# Nanobody substitutions against a 2'-5' RNA ligase family protein

The target was a 2'-5' RNA ligase family protein from Pseudomonadota.

Target sequence: MSGQMSLDGFADAVPTDRLFFAVFPDTEASAAIAYPAEEVGRQHGLRGTPLRRDRPHITLHHLGDYAGLPAAVVEQAQRAATKMMAAPFEVRFDRVKSFGGHAQKKPCVLVGAAGDTPLQRLRRQLGECLIHAGLRQRVTRDFTAHVTLRYERVALPEQAVATIMWTVREFALVHSLLGQTRHERLRTRTLAD

Starting nanobody, numbered sequentially along the chain: QVQLVESGGGLVQAGGSLRLSCAASGNILDLYSMGWYRQTPGSQRELVATIARATNRGAGNTNYVDSVKGRFTISGDNAKNTVYLQMSSLKPEDTAVYYCNLQEFFRDPPGVYEYWGQGTQVTVSS

In silico complex, binder last:
Amino acid sequence: MSGQMSLDGFADAVPTDRLFFAVFPDTEASAAIAYPAEEVGRQHGLRGTPLRRDRPHITLHHLGDYAGLPAAVVEQAQRAATKMMAAPFEVRFDRVKSFGGHAQKKPCVLVGAAGDTPLQRLRRQLGECLIHAGLRQRVTRDFTAHVTLRYERVALPEQAVATIMWTVREFALVHSLLGQTRHERLRTRTLAD
Amino acid sequence: QVQLVESGGGLVQAGGSLRLSCAASGNILDLYSMGWYRQTPGSQRELVATIARATNRGAGNTNYVDSVKGRFTISGDNAKNTVYLQMSSLKPEDTAVYYCNLQEFFRDPPGVYEYWGQGTQVTVSS
């Protein structure tokens, strides 16, 4: 069915609508993140101009790509967000590595310490709230907190970079449209101490 | 990495037509959009038209800014990774630098990467 010419007018459209929960660096941290992306490109002779992309972010949960957002999924995700209870916390990223796989473009990512961090706990709590809101099928167990910097043909060795830190004071449910540079934040939750 | 090369700009009288083309080279993922933005001096770049596609799906979704609907048509040639902007009924207000734009929707992990061309000047004289 997919890839066949318009068999009916509402099926198999391109899934241009992405729904996800994310944390965004503040302005200073966003600027600081650009440096390792360019430095890694320079060190390894990479030739592309990195995107001035969508704002750097940490995806907490990817809820799907859709041809138009399903209202029920958005409502369930918003309900999950309302049940979250967490105080602000600091995040810290100090290494760059590639995620593996068979892809022609391997993600080059900024990562931090492994283990049970406050960000890991926020993500885990949100997963539980998503399950209770009826979105169990969209929740994955594994989570490596990261900021994607660029995509490259070759895997890069893990290496240290200057530490990038900020305080997470909110998270958002985000709607991203392919072809447009703006993200719409459908809901933002401020963390309270 | 992806590179974009625009062509087809120039000087045209009001009411005339131009066709812009943008060829993408490099390794492009299976879900992407191509399109056109335009910019006049002192203004921010504005969306003109986009077409989104997947390599294993049929026709993509198009989107146009209101001011060009009915006058501009975006189309593509998947075999050449090329998009065209057919501009008709041109007005002096369409005078701008037109930039090709390509965005890739990455799915593992999810993300968006964006590429820009160098720009091509379109000048519509009254």

All structures and effects on binding were computational predictions, not measurements.

## Phe106Ile and Gly111Arg

Together, these CDR3 substitutions were predicted to strongly disfavor binding. In the starting baseline, both positions had made backbone hydrogen bonds to target Arg18, and Phe106 had rested against target Lys105 and Tyr151. The new design had no reliable pose, possibly because it lost the aromatic ring or glycine's compactness.

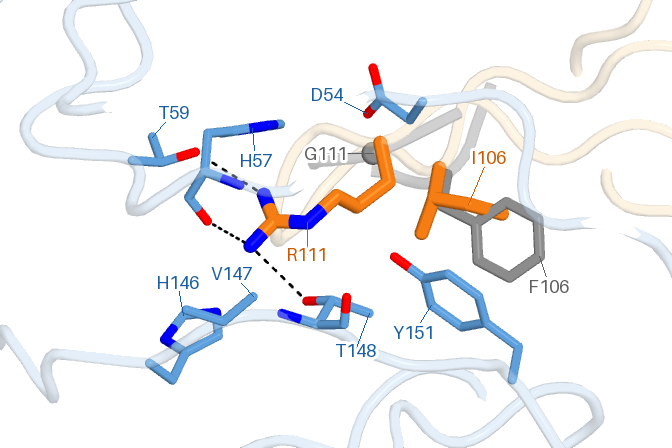
Phe106Ile and Gly111Arg with target His57, His146 and Tyr151, showing old side chains in gray, new ones in orange and target residues in blue. The close-ups each come from a single predicted structure, whose polar contacts are dashed; a bond that most other predictions lack is treated as absent in the text.

## Phe106Lys and Val112Asn

With this pair, predicted binding was much poorer. No convincing complex emerged. Val112 had only grazed the target, whereas lysine at 106 may have replaced useful ring packing with repulsion from target Lys105.

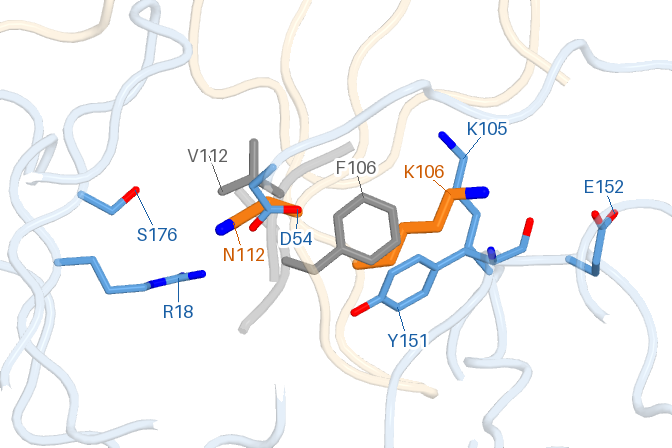
Phe106Lys and Val112Asn, laid onto the baseline pose, with target Arg18, Lys105 and Tyr151.

## Pro109Met and Gly111Asp

This design was expected to bind worse. Pro109 in CDR3 had nestled against target Phe99, Pro107 and His146, but the substituted loop could not be placed confidently. Proline restricts the backbone and glycine permits unusual turns, so either change could have disturbed the loop's shape.

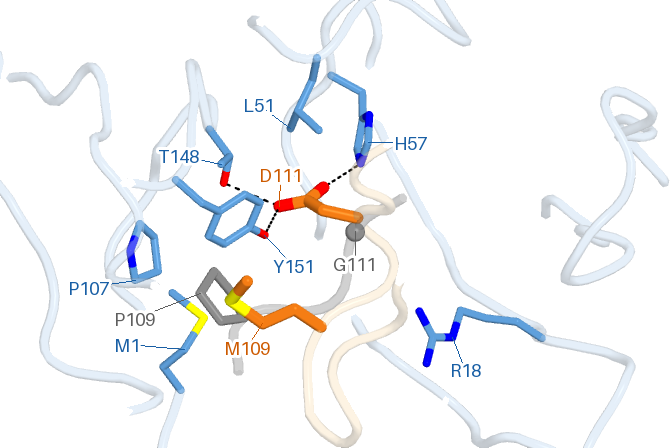
Pro109Met and Gly111Asp with target Arg18, Pro107 and Tyr151.

## Ala52Leu and Tyr113Glu

These substitutions appeared to favor binding in the prediction, and the design became the baseline. In CDR2, Ala52 had scarcely reached the target, while leucine packed against its Val14, Thr16 and Leu178. In CDR3, Glu113 kept contact with target Tyr151 but lost tyrosine's packing on target Leu51 and Arg150 and its backbone-directed hydrogen bonds. Filling the nonpolar patch plausibly outweighed those losses.

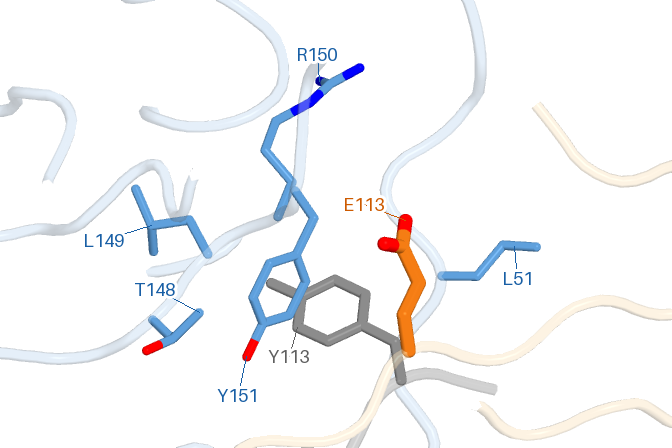
Tyr113Glu with target Leu51, Leu149, Arg150 and Tyr151.

## Leu52Gln and Glu114Gln

Modelled binding was poorer with this pair. Gln52 hydrogen-bonded to the backbone of target Pro15 but gave up packing on target Thr16 and Leu178, suggesting that a polar group suited this patch less well. In CDR3, residue 114 moved from target Arg53 to Asp54 and Thr181.

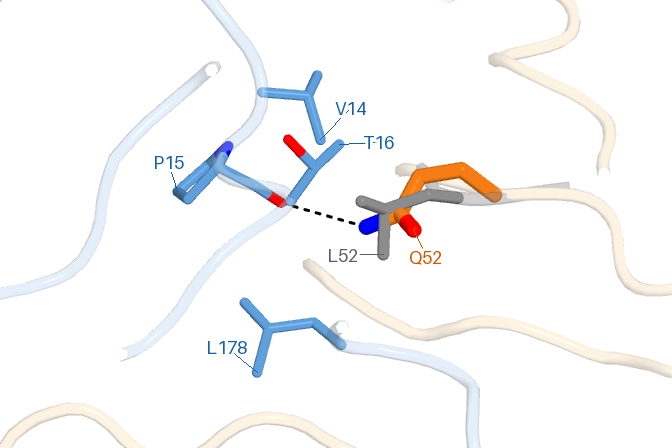
Leu52Gln with target Val14, Pro15, Thr16 and Leu178.

## Pro109Tyr and Glu114Ser

The nanobody was predicted to bind far worse after these substitutions. Pro109 had lain against target Pro107, and Glu114 against target Arg53. As with methionine at 109, the pose became uncertain, consistent with a need for proline, although serine may also have contributed.

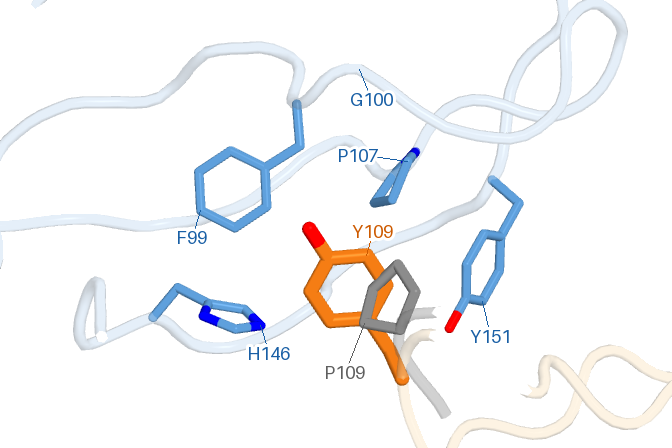
Pro109Tyr with target Phe99, Pro107 and Tyr151.

## Asn27Asp and Thr50Lys

This pair weighed heavily against predicted binding. Asn27 in CDR1 had made a backbone hydrogen bond to target Lys105, and Thr50 in CDR2 had bonded to the backbone of target Gly179. No dependable pose remained, perhaps because lysine was too long for threonine's place.

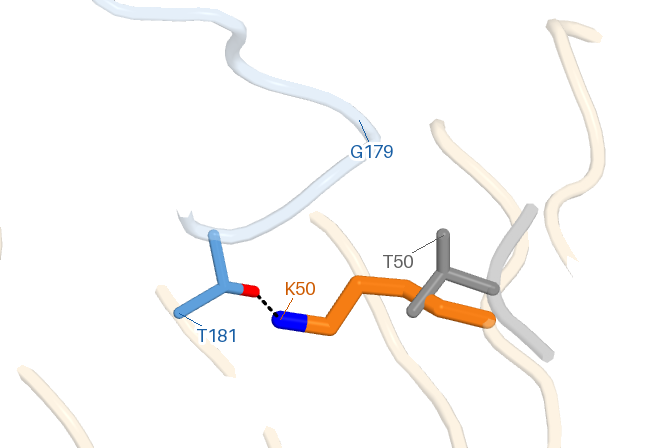
Thr50Lys with target Gly179 and Thr181.

## Arg107Asp and Pro110Asp

With these CDR3 substitutions, computed binding was poorer. Residue 107 stayed marginal, but Asp110 left proline's site against target Arg18 and His62 to contact target His57 and hydrogen-bond to Thr148. The pose shifted, and the nanobody's Gly111 lost its bond to target Arg18. The new contacts apparently did not compensate.

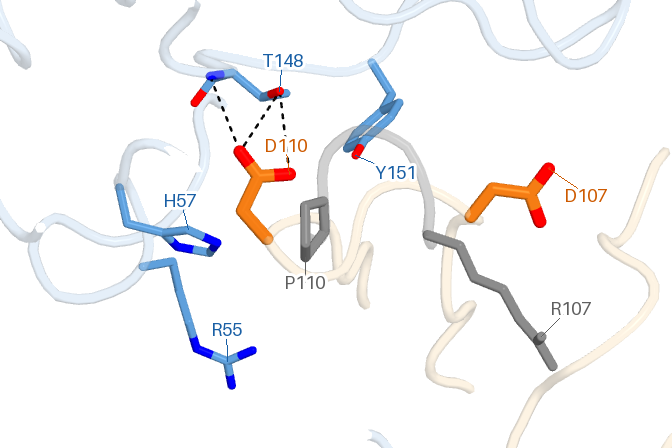
Arg107Asp and Pro110Asp with target Arg55, His57 and Thr148, the old binder laid onto the new pose.

## Phe105Tyr and Val112Glu

This design was expected to bind better and became the baseline. In CDR3, Tyr105 preserved phenylalanine's packing on target Leu178 and added a hydrogen bond to the backbone of target Gly179. Glu112 hydrogen-bonded to target Ser176 and His183, where valine had offered no polar group. Both changes seemed to supply partners for nearby polar atoms, and framework Asn63 also gained a bond to target Gln180.

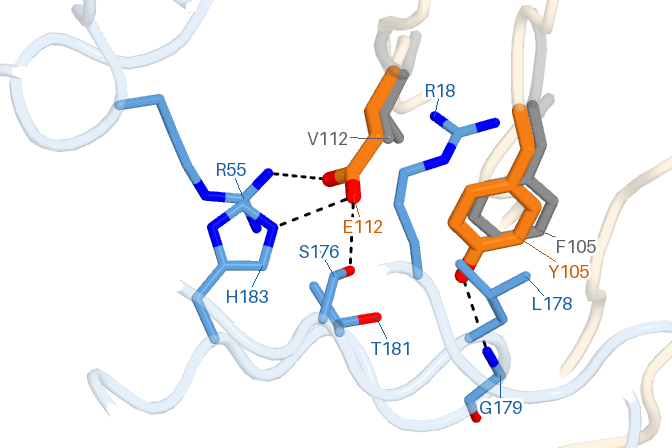
Phe105Tyr and Val112Glu with target Ser176, Leu178, Gly179 and His183.

## Ile28Tyr and Phe106Tyr

Taken together, these substitutions disfavored binding in the model. Tyr28 in CDR1 reached target His102, where isoleucine had made little contact. Tyr106 kept phenylalanine's interactions and added a hydrogen bond to target Lys105. However, the nanobody's Asn27 and Leu29 lost their hold on that lysine, which may have cost more than was gained.

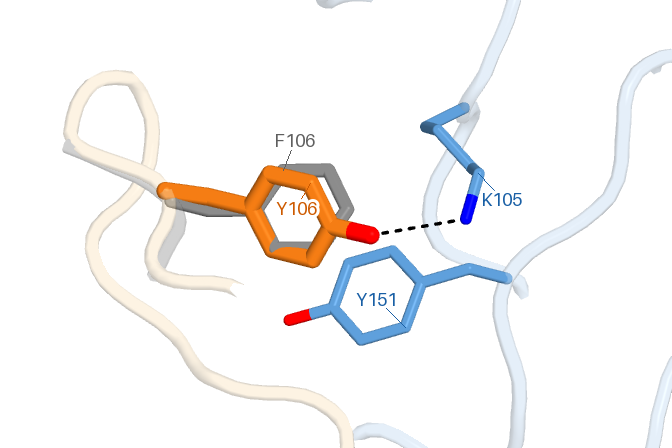
Phe106Tyr with target Lys105 and Tyr151.

## Arg57Gly and Tyr105Phe

Binding was predicted to be poorer with this pair. Glycine in CDR2 lost arginine's packing on target Val14 and its bond to the backbone of target Ala13. Phe105 still touched target Leu178 but lacked the hydroxyl to bond with target Gly179. Either loss could explain the decline.

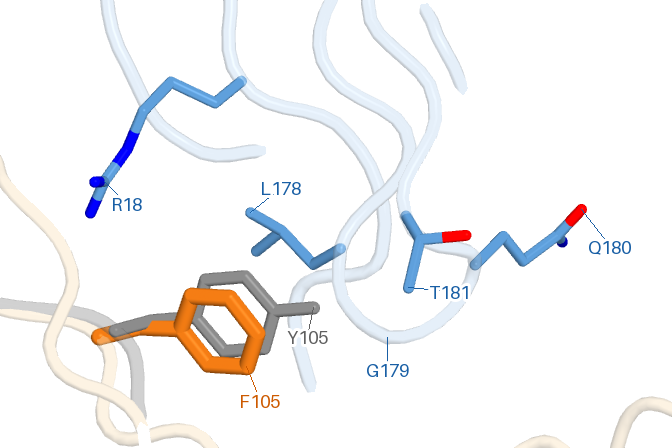
Tyr105Phe with target Leu178 and Gly179.

## Leu52Trp and Arg107Ile

This design was expected to bind far worse. Trp52 touched target Val14, Leu178 and Gly179 but no longer Thr16, while residue 107 remained peripheral. The nanobody's Leu47, Ala54 and Arg57 also lost contacts, suggesting that the large ring displaced the surrounding surface.

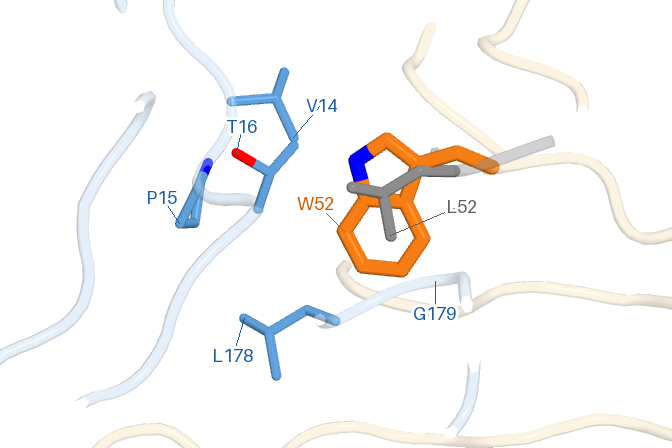
Leu52Trp with target Val14, Thr16, Leu178 and Gly179.

## Asn27Tyr and Gln103Glu

The prediction favored this pair, which was carried into the baseline. Tyr27 kept the backbone bond to target Lys105, packed against target His102 and Gln104, and hydrogen-bonded to that histidine. In CDR3, Gln103 had only brushed target Thr181, whereas glutamate packed against it and formed a salt bridge with target Arg55. Both the ring's reach and the complementary charge could have helped.

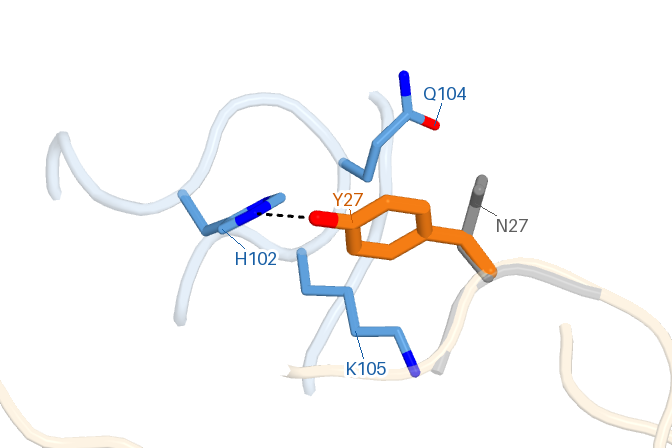
Asn27Tyr with target His102, Gln104 and Lys105.

## Leu52Tyr and Tyr105Ser

With these substitutions, modelled binding was much poorer. Both original residues had packed against target Leu178, and no credible pose survived their replacement. Tyrosine may have crowded position 52, as tryptophan seemed to, while serine was probably too short to replace the ring at 105.

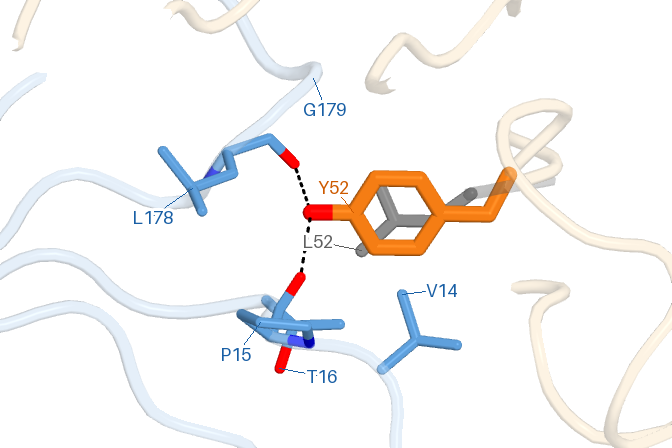
Leu52Tyr with target Val14, Thr16 and Leu178.

## Tyr105Lys and Tyr115Leu

The nanobody was predicted to bind far worse with this CDR3 pair. Tyr105 had engaged target Leu178 and Gly179, and Tyr115 had hydrogen-bonded to target Lys105. The complex could not be modelled confidently. Lysine was plausibly a poor partner for the nonpolar leucine, and Leu115 had no hydroxyl to offer.

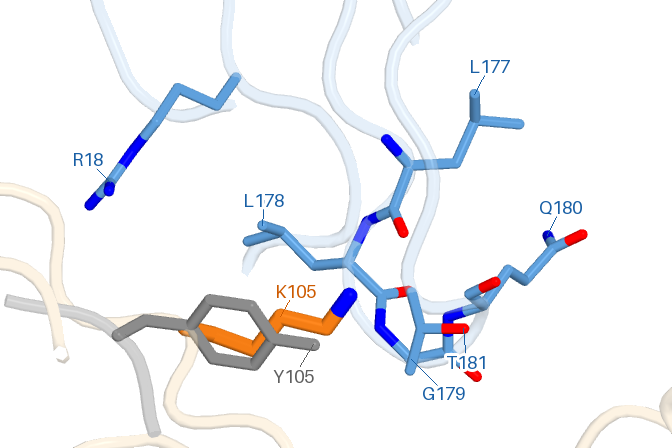
Tyr105Lys, laid onto the baseline pose, with target Leu178 and Gly179.

## Glu103Tyr and Glu104Met

These CDR3 substitutions appeared to disfavor computed binding. Tyr103 and Met104 retained packing on target Thr181 and Lys105, respectively, but the salt bridges to target Arg55 and Lys105 disappeared. Although the nanobody's Glu113 picked up that lysine, its Tyr27 and Leu29 lost contacts there. Packing alone seemed an inadequate replacement for charge pairing.

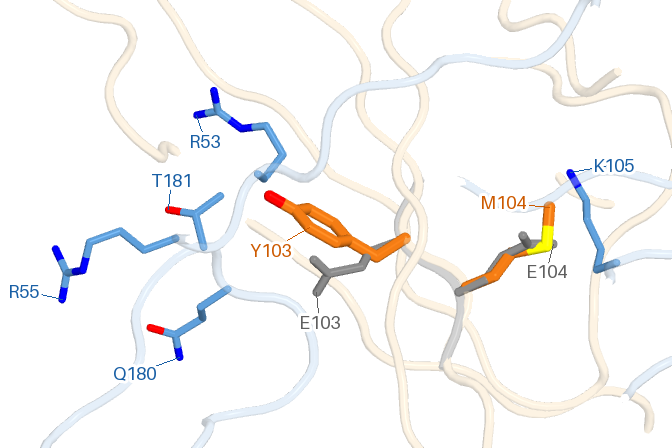
Glu103Tyr and Glu104Met with target Arg55, Lys105 and Thr181.

## The final design

The best design carried Asn27Tyr, Ala52Leu, Gln103Glu, Phe105Tyr, Val112Glu and Tyr113Glu. It was predicted to bind far better than the starting nanobody, with a confidently modelled interface.

Final sequence: QVQLVESGGGLVQAGGSLRLSCAASGYILDLYSMGWYRQTPGSQRELVATILRATNRGAGNTNYVDSVKGRFTISGDNAKNTVYLQMSSLKPEDTAVYYCNLEEYFRDPPGEEEYWGQGTQVTVSS

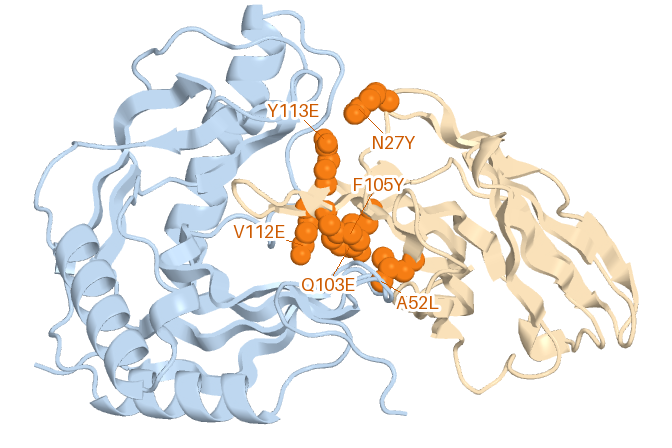
The final complex, with the target pale blue, the nanobody pale orange and side chains that differ from the start as orange spheres.

## What the predictions favored

Because substitutions came in pairs, preferences at individual positions remained inferences. Around target Val14, Thr16 and Leu178, the predictions favored a medium-sized nonpolar residue, leucine, at nanobody position 52. Beside it, Tyr105 combined ring packing with a hydrogen bond to target Gly179, which Thr50 also engaged.

The target's basic residues favored acidic partners. In the final nanobody, Glu103 and Glu112 paired with target Arg55, Glu104 with target Lys105, and Glu114 with target Arg52. Aromatic residues suited the region around target His102, Lys105 and Tyr151, served by the nanobody's Tyr27, Phe106 and Tyr115.

The predictions also favored keeping Pro109, Pro110 and Gly111, which probably shaped CDR3 for its backbone bonds to target Arg18. They argued against polar or bulky residues at 52, losing the rings at 105 or 106, lysine at 50, and gaining local contacts at the expense of established ones nearby.